# Tuning a nanobody against a YdhG-like protein

The target is a YdhG-like domain-containing protein from Lentilactobacillus.

Target sequence: MPKKPSVRNFNEYVSISAPGAQPLLIGLRNQILSETESVSETISWSQPFFVLPDKKISTSAYKDHVSLQTSLDLTDSITSQAKAAGYTTGQKRLNIKFDQELPTQIISEIIKQSANP

Starting nanobody, numbered sequentially along the chain: QVQLVESGGGVVQAGGSLRLSCAASGSISGFKIMAWYRQAPGNVRRLVAAITTSRGLKNYEDSVRGRFTISRDNAENTVSLQMNSLKPEDTAIYYCNVWTFRRSTRRYEGSWGQGTQVTVSS

The two are predicted to dock like this:
């Protein structure tokens, strides 16, 4: 069984991701770092994590989308905004297909939720 | 539709500096990510540095942080990579890259330069 290369940091994760995921991952990281003051980055379970004082945000790339995942359930306000804008959500995640622009306003609300419990 | 012209590669001794430049032209309006990737012999192409047009935030590979600086000139649509304290392991072909969301294809599409060789001798 072929084994994926080990990933030691965010940029290695981007480099092994599907081409369509790369701009989304780069944009997500830049927004998270720009909108948080006390965040550390790590790799856990072979994917990037952004560790805040009380919460975590993670990003993951799949063959046709990227997910932004939080340690909290997304609020009804966030999920309603996402669905109205054509994005799918799970209980703790926002999905962004490769044929969609980054939803910067919705991402900002998710970051705010995670940074200000 | 985006054309990229790279310059600034060459041969340099360890500890030296080089400045790569990439001029982008064509239809590059809207959200963009400008980036440098590199490919060492026998390896995959890897992200070195990126900068977004909307917020100007920079992202660096850990091994180059503190040594490399990505910058852009909005007026000239130019992205540059200042490379200081070069090491032999920085030897690679460096590629300029721009990611633009294209409404006609409904996806982020990458445009790539031809690549410029950087060789750092010990």
């Amino acid at each position: 069984m072929p084994k994926k290369p080990s990933v030691r940091n965010f940029n290695e994760y981007v480099s092994i991701s599907a081409p369509g995921a790369q701009p989304l991952l780069i944009g997500l990281r830049n927004q998270i770092l720009s909108e948080t003051e006390s965040v550390s980055e790590t790799i856990s379970w072979s994917q990037p994590f952004f560790v805040l004082p009380d919460k975590k945000i993670s990003t993951s790339a799949y063959k046709d989308h990227v997910s932004l995942q939080t340690s909290l359930d997304l609020t009804d306000s966030i999920t309603s905004q996402a669905k109205a804008a054509g994005y799918t959500t799970g209980q703790k995640r926002l999905n962004i297909k490769f044929d969609q622009e980054l939803p910067t306003q919705i991402i900002s609300e998710i970051i705010k939720q995670s940074a200000n419990p | 539709q985006v054309q990229l012209v790279e310059s600034g590669g060459g041969v340099v001794q360890a500890g030296g500096s080089l400045r790569l430049s990439c001029a982008a032209s064509g239809s590059i309006s809207g959200f963009k990510i400008m980036a440098w990737y590199r490919q060492a012999p026998g390896n995959v192409r890897r992200l070195v540095a990126a900068i977004t047009t909307s917020r100007g935030l920079k992202n660096y590979e850990d091994s180059v942080r503190g040594r490399f600086t990505i910058s852009r000139d909005n007026a000239e649509n130019t992205v540059s990579l200042q490379m200081n304290s070069l090491k032999p392991e920085d030897t690679a072909i460096y590629y300029c890259n721009v990611w633009t969301f294209r409404r006609s294809t409904r996806r982020y599409e990458g445009s790539w330069g031809q690549g410029t060789q950087v060789t750092v001798s010990s």

Structures and outcomes alike are computed rather than measured, so read every binding effect as a prediction.

## 1. R106D+Y108F

In the binder's CDR3, R106 grazes target F98 and D99, while Y108 rests against target P23 and L24. The model predicts impaired binding, and the starting design remains the parent. The candidate has no reliable pose, so its contacts cannot be read. An aspartate near target D99 could be repelled, but either mutation may be responsible.

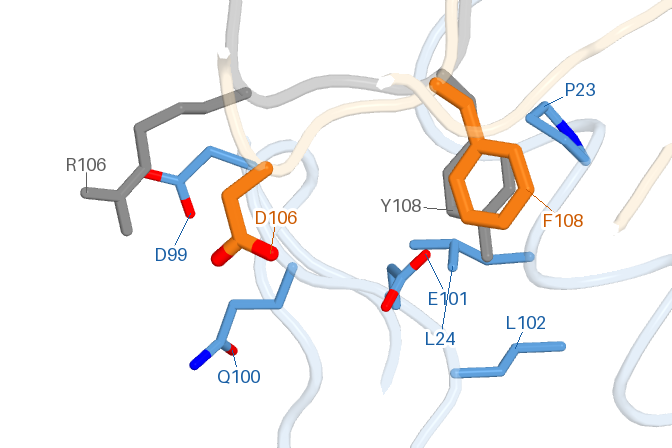
R106D+Y108F overlaid on the parent's pose near target P23, L24 and D99, with old side chains gray, new ones orange and target residues blue. Throughout, dashed lines are the polar contacts of just the one model drawn; the text goes by what most predictions agree on, which may be fewer bonds.

## 2. L57A+Y108D

Binder L57, in CDR2, touches target S34 and makes a backbone hydrogen bond to N30; Y108 covers target P23 and L24. The expected effect on affinity is detrimental, and the parent stays. No dependable pose emerges. Both mutations remove nonpolar surface, and aspartate is a poor chemical match for proline and leucine.

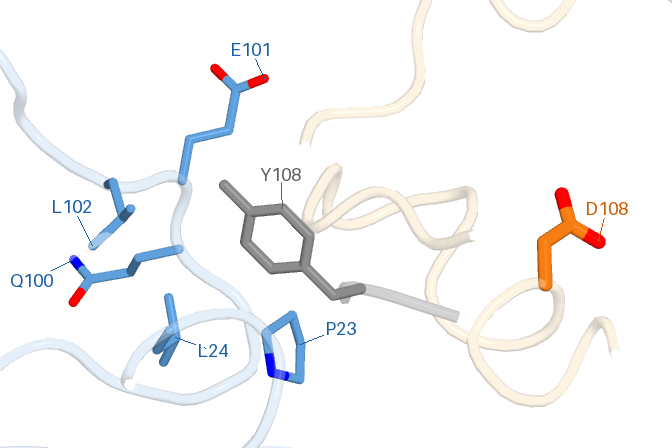
Y108D overlaid on the parent's pose near target P23 and L24.

## 3. A50R+N59I

In CDR2, binder A50 brushes target I26, and N59 hydrogen-bonds to target R29. For this candidate, predicted association is disfavored relative to the parent, which is kept. Its placement is uncertain. Arginine may be too large for an alanine's space, and an isoleucine side chain cannot hydrogen-bond.

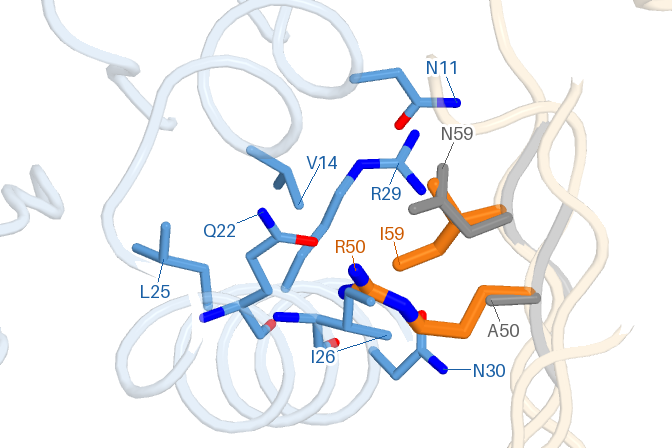
A50R+N59I overlaid on the parent's pose near target I26 and R29.

## 4. I33A+Y108F

Binder I33, in CDR1, lies against target P23 and I26, and Y108 shares P23. Upon mutation, the complex is predicted to form less readily, so neither change is kept. Without a trustworthy pose, we can only suspect that alanine leaves this hydrophobic patch underfilled or that the tyrosine hydroxyl matters.

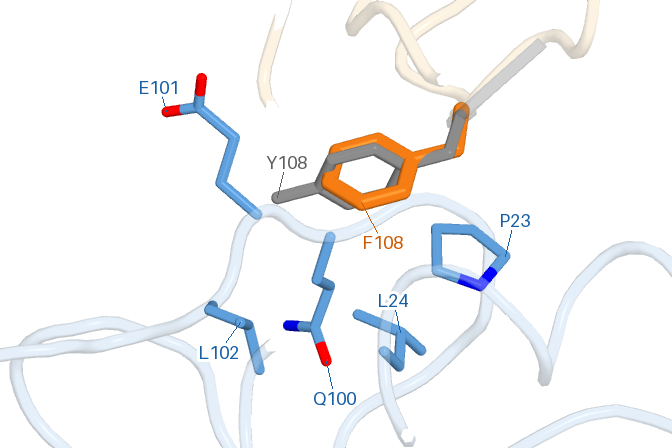
Y108F overlaid on the parent's pose near target P23, L24 and L102.

## 5. R55W+F101Y+R103S+R106H

Binder R55 forms a salt bridge with target E35, and F101 lies along the target's D99–E101 loop. Binder R103 has no steady partner, and R106 skims that loop. Modelled binding is impaired, and the parent stands. The pose is unresolved. Removing three arginines near an acidic surface could weaken attraction, though the mutations cannot be separated.

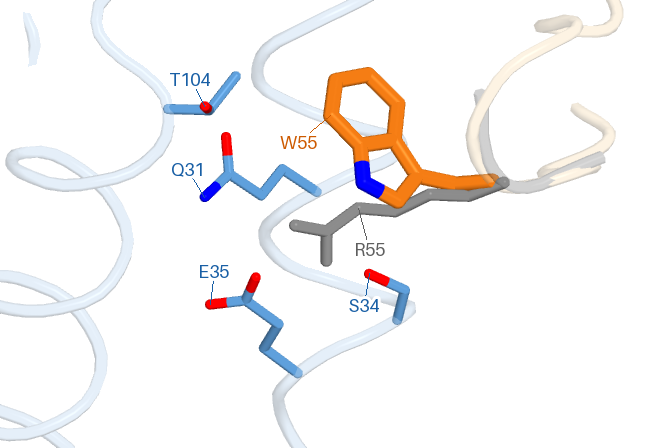
R55W overlaid on the parent's pose near target S34 and E35.

## 6. I33R+F101Y

Binder I33 contacts target P23 and I26, and F101 contacts target D99, Q100 and E101. The predicted effect on affinity is detrimental, and the pair is dropped. The model cannot place the candidate reliably. Burying arginine's charge against nonpolar residues is a plausible cost, but the added hydroxyl may also contribute.

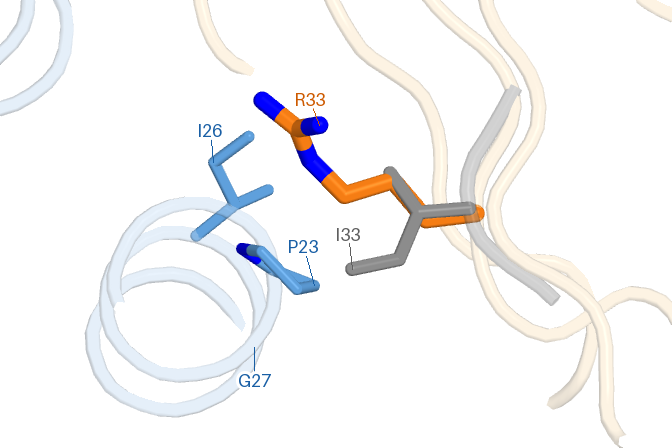
I33R overlaid on the parent's pose near target P23 and I26.

## 7. N59D+R106Y

Binder N59 hydrogen-bonds to target R29, while R106 sits at the edge of target F98 and D99. Computed association is disfavored, leaving the parent in place. Aspartate might seem a natural partner for R29, but no credible pose shows such a pairing, and the result remains unexplained.

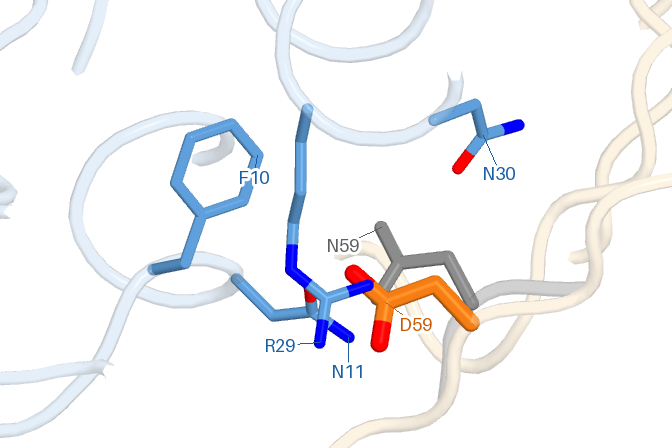
N59D overlaid on the parent's pose near target R29 and N30.

## 8. L57V+F101W

Binder L57 meets target N30 through its backbone and also touches S34; F101 rests on target D99–E101. With these mutations, the complex is predicted to form more readily, and the candidate becomes the parent.

V57 nestles against N30 and S34, without the backbone bond. W101 keeps the same loop partners, and its larger ring may cover them more fully, although valine could share the credit.

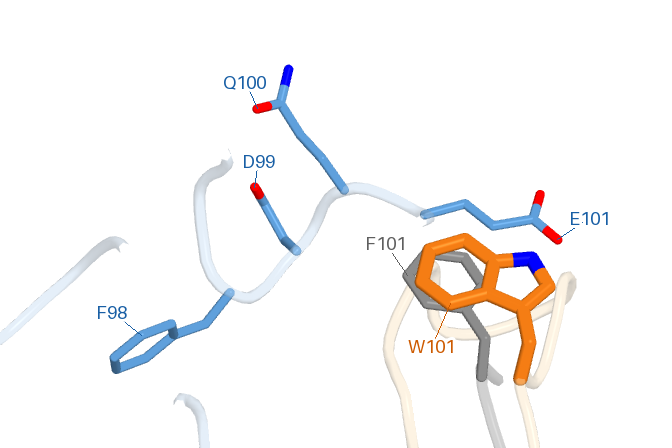
F101W beside target F98, D99, Q100 and E101.

## 9. S54Y+R55N

In CDR2, binder S54 has no steady contact, and R55 now simply leans on target S34. The model predicts improved binding, and both mutations carry forward.

Y54 reaches target Q31 and T104 and hydrogen-bonds to E35, while N55 hydrogen-bonds to S34. Tyrosine offers a broad ring with a polar tip, which probably suits this polar helix face. Both positions gain interactions, so neither earns sole credit.

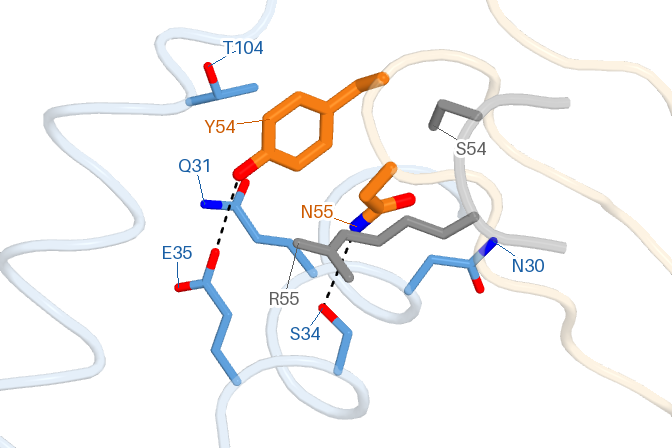
S54Y+R55N beside target Q31, S34, E35 and T104.

## 10. K32N+Y108F

Binder K32, in CDR1, forms a salt bridge with target E101. In this parent, Y108 touches target P23, L24 and E101 and hydrogen-bonds to the L102 backbone. The expected effect on affinity is detrimental, so the parent stays.

N32 finds no steady partner, F108 retains only P23 and L24, and binder Y54 loses target Q31. Removing both a charge and a hydroxyl probably loosens the hold on the target loop.

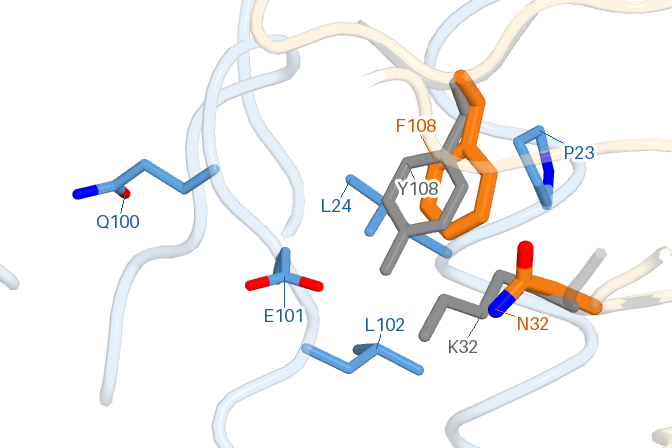
K32N+Y108F near target P23, L24, E101 and L102.

## 11. I28L+T52V+N59Q+T105R

Binder T52 touches target I26 and N30, and N59 now just rests against target R29. Binder I28 and T105 have no steady contacts. Predicted association is favored over the parent, and all four mutations are adopted.

Q59 hydrogen-bonds to R29 and the I26 backbone and touches N30, suggesting that the longer amide reaches further. V52 keeps only N30, while L28 and R105 stay unengaged. Binder N55 gains a hydrogen bond to N30 as V57 loses its packing. Q59 is an appealing explanation, but is not tested alone.

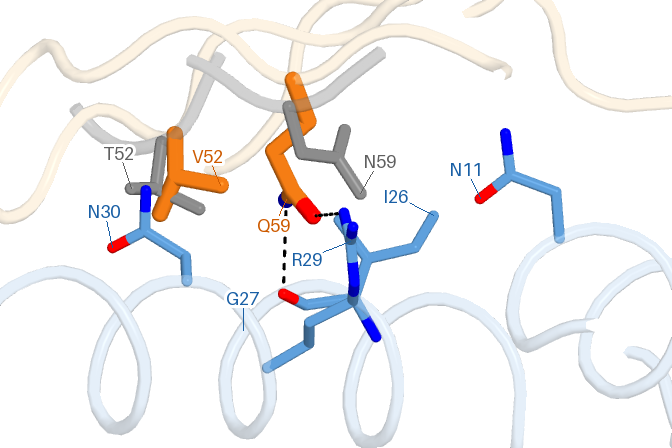
T52V+N59Q beside target I26, R29 and N30.

## 12. V52A+N55I+R107F+Y108F

Binder V52 touches target N30, and N55 hydrogen-bonds to N30 and S34. Binder R107 grazes target F98, and Y108 bonds to the target's L102 backbone. The complex is predicted to form far less readily, and the parent is retained.

A52 and F107 keep similar contacts. I55 touches N30 and Q31 but cannot replace the amide's hydrogen bonds, and F108 loses E101 and L102. Binder K32's salt bridge also disappears. These polar losses likely outweigh a new hydrogen bond from binder W101 to target E101.

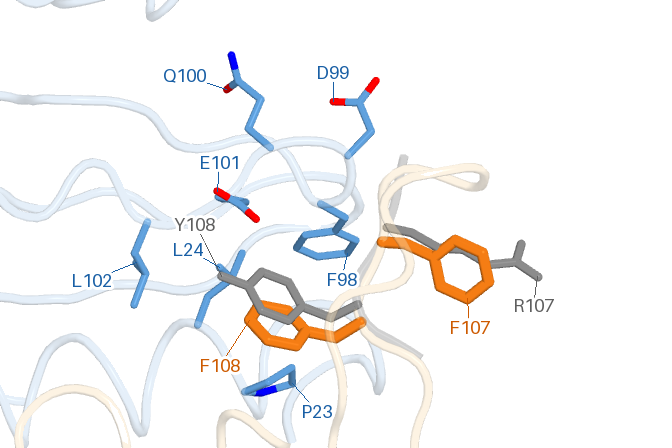
R107F+Y108F near target P23, L24, F98 and L102.

## 13. V52F+R106G

Binder V52 sits against target N30, and R106 lightly contacts target F98 and D99. The model predicts severely impaired binding, so the pair is discarded.

F52 touches G27 as well as N30, but binder N55 loses its hydrogen bond to N30. G106 only skims the target loop. The ring may crowd the helix, or glycine may loosen CDR3; the contacts alone hardly explain so large a drop.

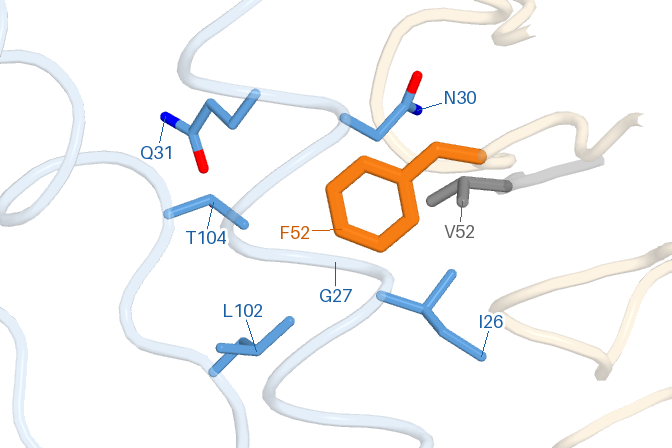
V52F beside target I26, G27 and N30.

## 14. I33R+Y108D

Binder I33 and Y108 together cover target P23, L24 and I26, with Y108 also reaching E101 and L102. The expected effect on affinity is strongly detrimental, and the parent stays. No reliable pose is found. Both mutations put charge against a hydrophobic patch, where shedding water would probably be costly.

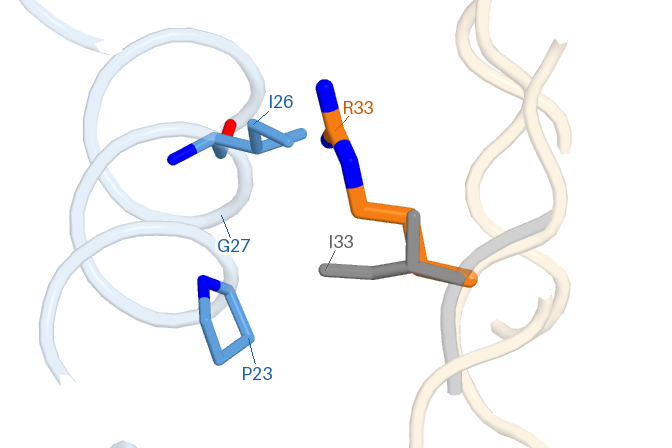
I33R overlaid on the parent's pose near target P23 and I26.

## 15. V52D+N55R

Binder V52 contacts target N30, and N55 hydrogen-bonds to target N30 and S34. Computed association is disfavored relative to the parent, which is kept.

D52 hydrogen-bonds to N30, and R55 forms a salt bridge with target E35. However, binder Y54 loses Q31 and E35, and binder K32 loses target E101. Arginine may compete with tyrosine for E35, so judge a new salt bridge alongside what it displaces.

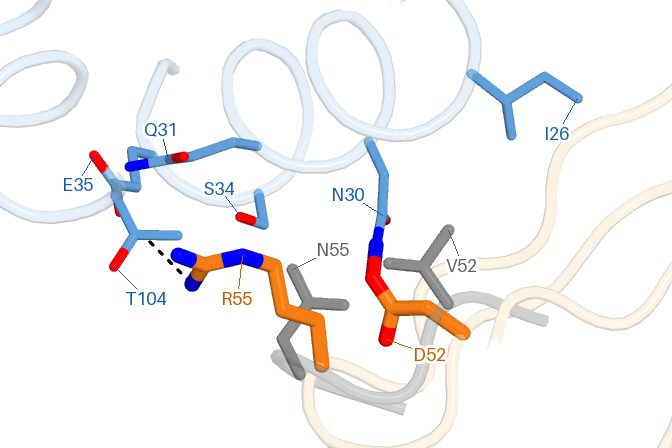
V52D+N55R beside target N30, Q31, S34 and E35.

## 16. M34A+K58P

Neither binder M34, in CDR1, nor K58, in CDR2, has a steady target contact. Upon mutation, the complex is predicted to form more readily, making this the new parent. A34 and P58 do not engage the target either, so contacts give no explanation. Proline might stiffen CDR2 in a useful shape, but that is conjecture.

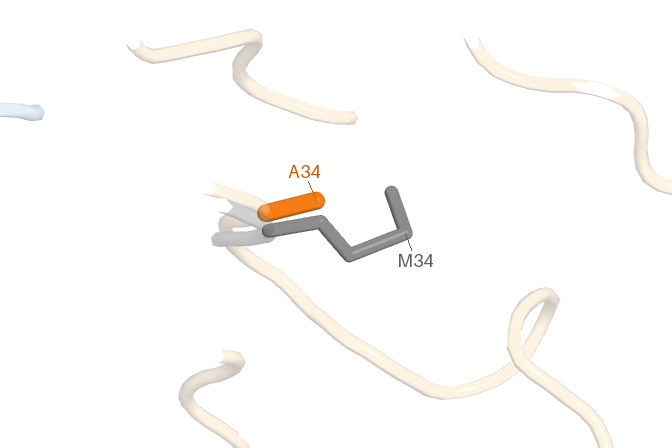
M34A, with no target residue close enough to draw.

## 17. F31Y+T53S

Binder F31, in CDR1, and T53, in CDR2, both lack steady target partners. Modelled binding improves, and both mutations carry forward. Y31 and S53 also lack partners. An indirect effect on loop shape is possible, though the contacts reveal none.

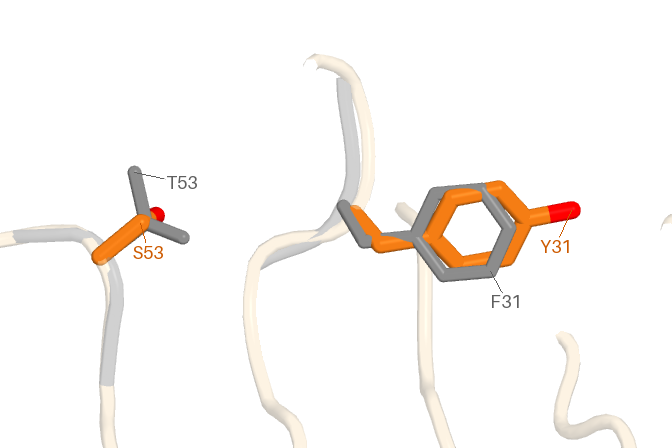
F31Y+T53S, with no target residue close enough to draw.

## 18. N55H+Y108D

Binder N55 hydrogen-bonds to target N30 and S34, while Y108 spans target P23, L24, E101 and L102. The predicted effect on affinity is strongly detrimental, and the parent stands.

The pose shifts: H55 merely touches N30, D108 has no steady partner, and binder Y54 loses target Q31 and E35. Weakening two separate anchors probably lets the binder slide.

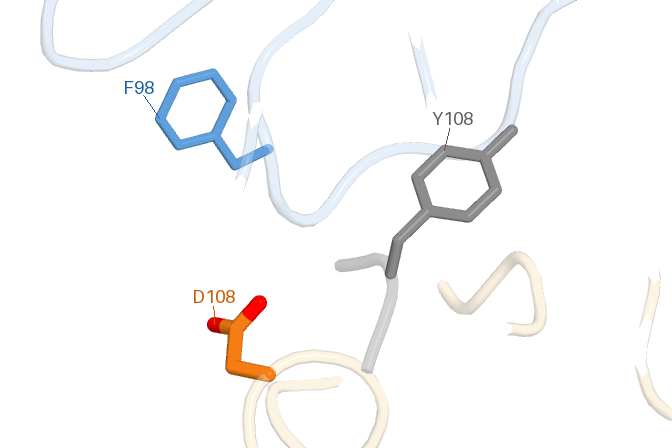
Y108D near target F98, with the parent overlaid on the candidate's pose.

## 19. Y54T+Y108V

Binder Y54 engages target Q31, E35 and T104, and Y108 links the target's P23–L24 patch to its E101–L102 loop. Predicted association is strongly disfavored, so the parent is kept.

Neither T54 nor V108 holds a steady contact, and binder framework contacts with target E12 and S15 fade. Threonine keeps a hydroxyl and valine is hydrophobic, but both apparently lack tyrosine's reach.

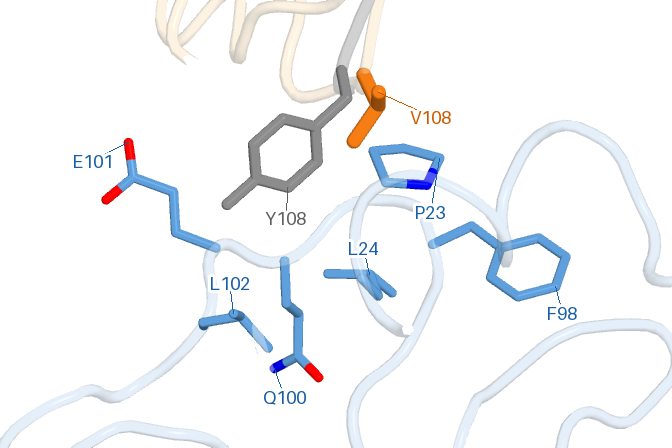
Y108V near target P23, L24, E101 and L102.

## What this target wants from a binder

Candidate 17 is the best overall, with a confidently modelled interface and much better predicted binding than the starting design.

Final sequence: QVQLVESGGGVVQAGGSLRLSCAASGSLSGYKIAAWYRQAPGNVRRLVAAIVSYNGVPQYEDSVRGRFTISRDNAENTVSLQMNSLKPEDTAIYYCNVWTWRRSRRRYEGSWGQGTQVTVSS

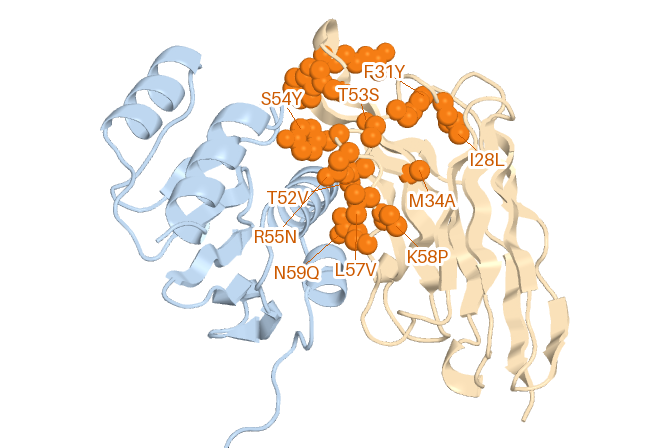
The whole final complex, with the target pale blue, the binder pale orange and side chains that differ from the start as orange spheres.

The predictions favor nonpolar cover for target P23, L24 and I26, supplied by binder I33, W99 and Y108. Every candidate replacing Y108 fares worse, though always with another mutation present; its ring and hydroxyl both appear useful. Along the target's D99–E101 loop, they favor a large aromatic at binder position 101 and positive charge at 32, with R106 bonding to the D99 backbone.

Along the target helix from R29 to E35, they favor neutral hydrogen-bonding side chains at binder Y54, N55 and Q59, beside compact valines at 52 and 57. The binder framework adds contacts that no candidate mutates: Y37 with target Q22, R46 with E12, and R45 and L47 with S15.

The predictions argue against charge at binder positions 33 and 108, shortening the tyrosines at 54 and 108, bulk at 52, and giving up N55's hydrogen bonds. Because every candidate combines mutations, each of these preferences remains an inference.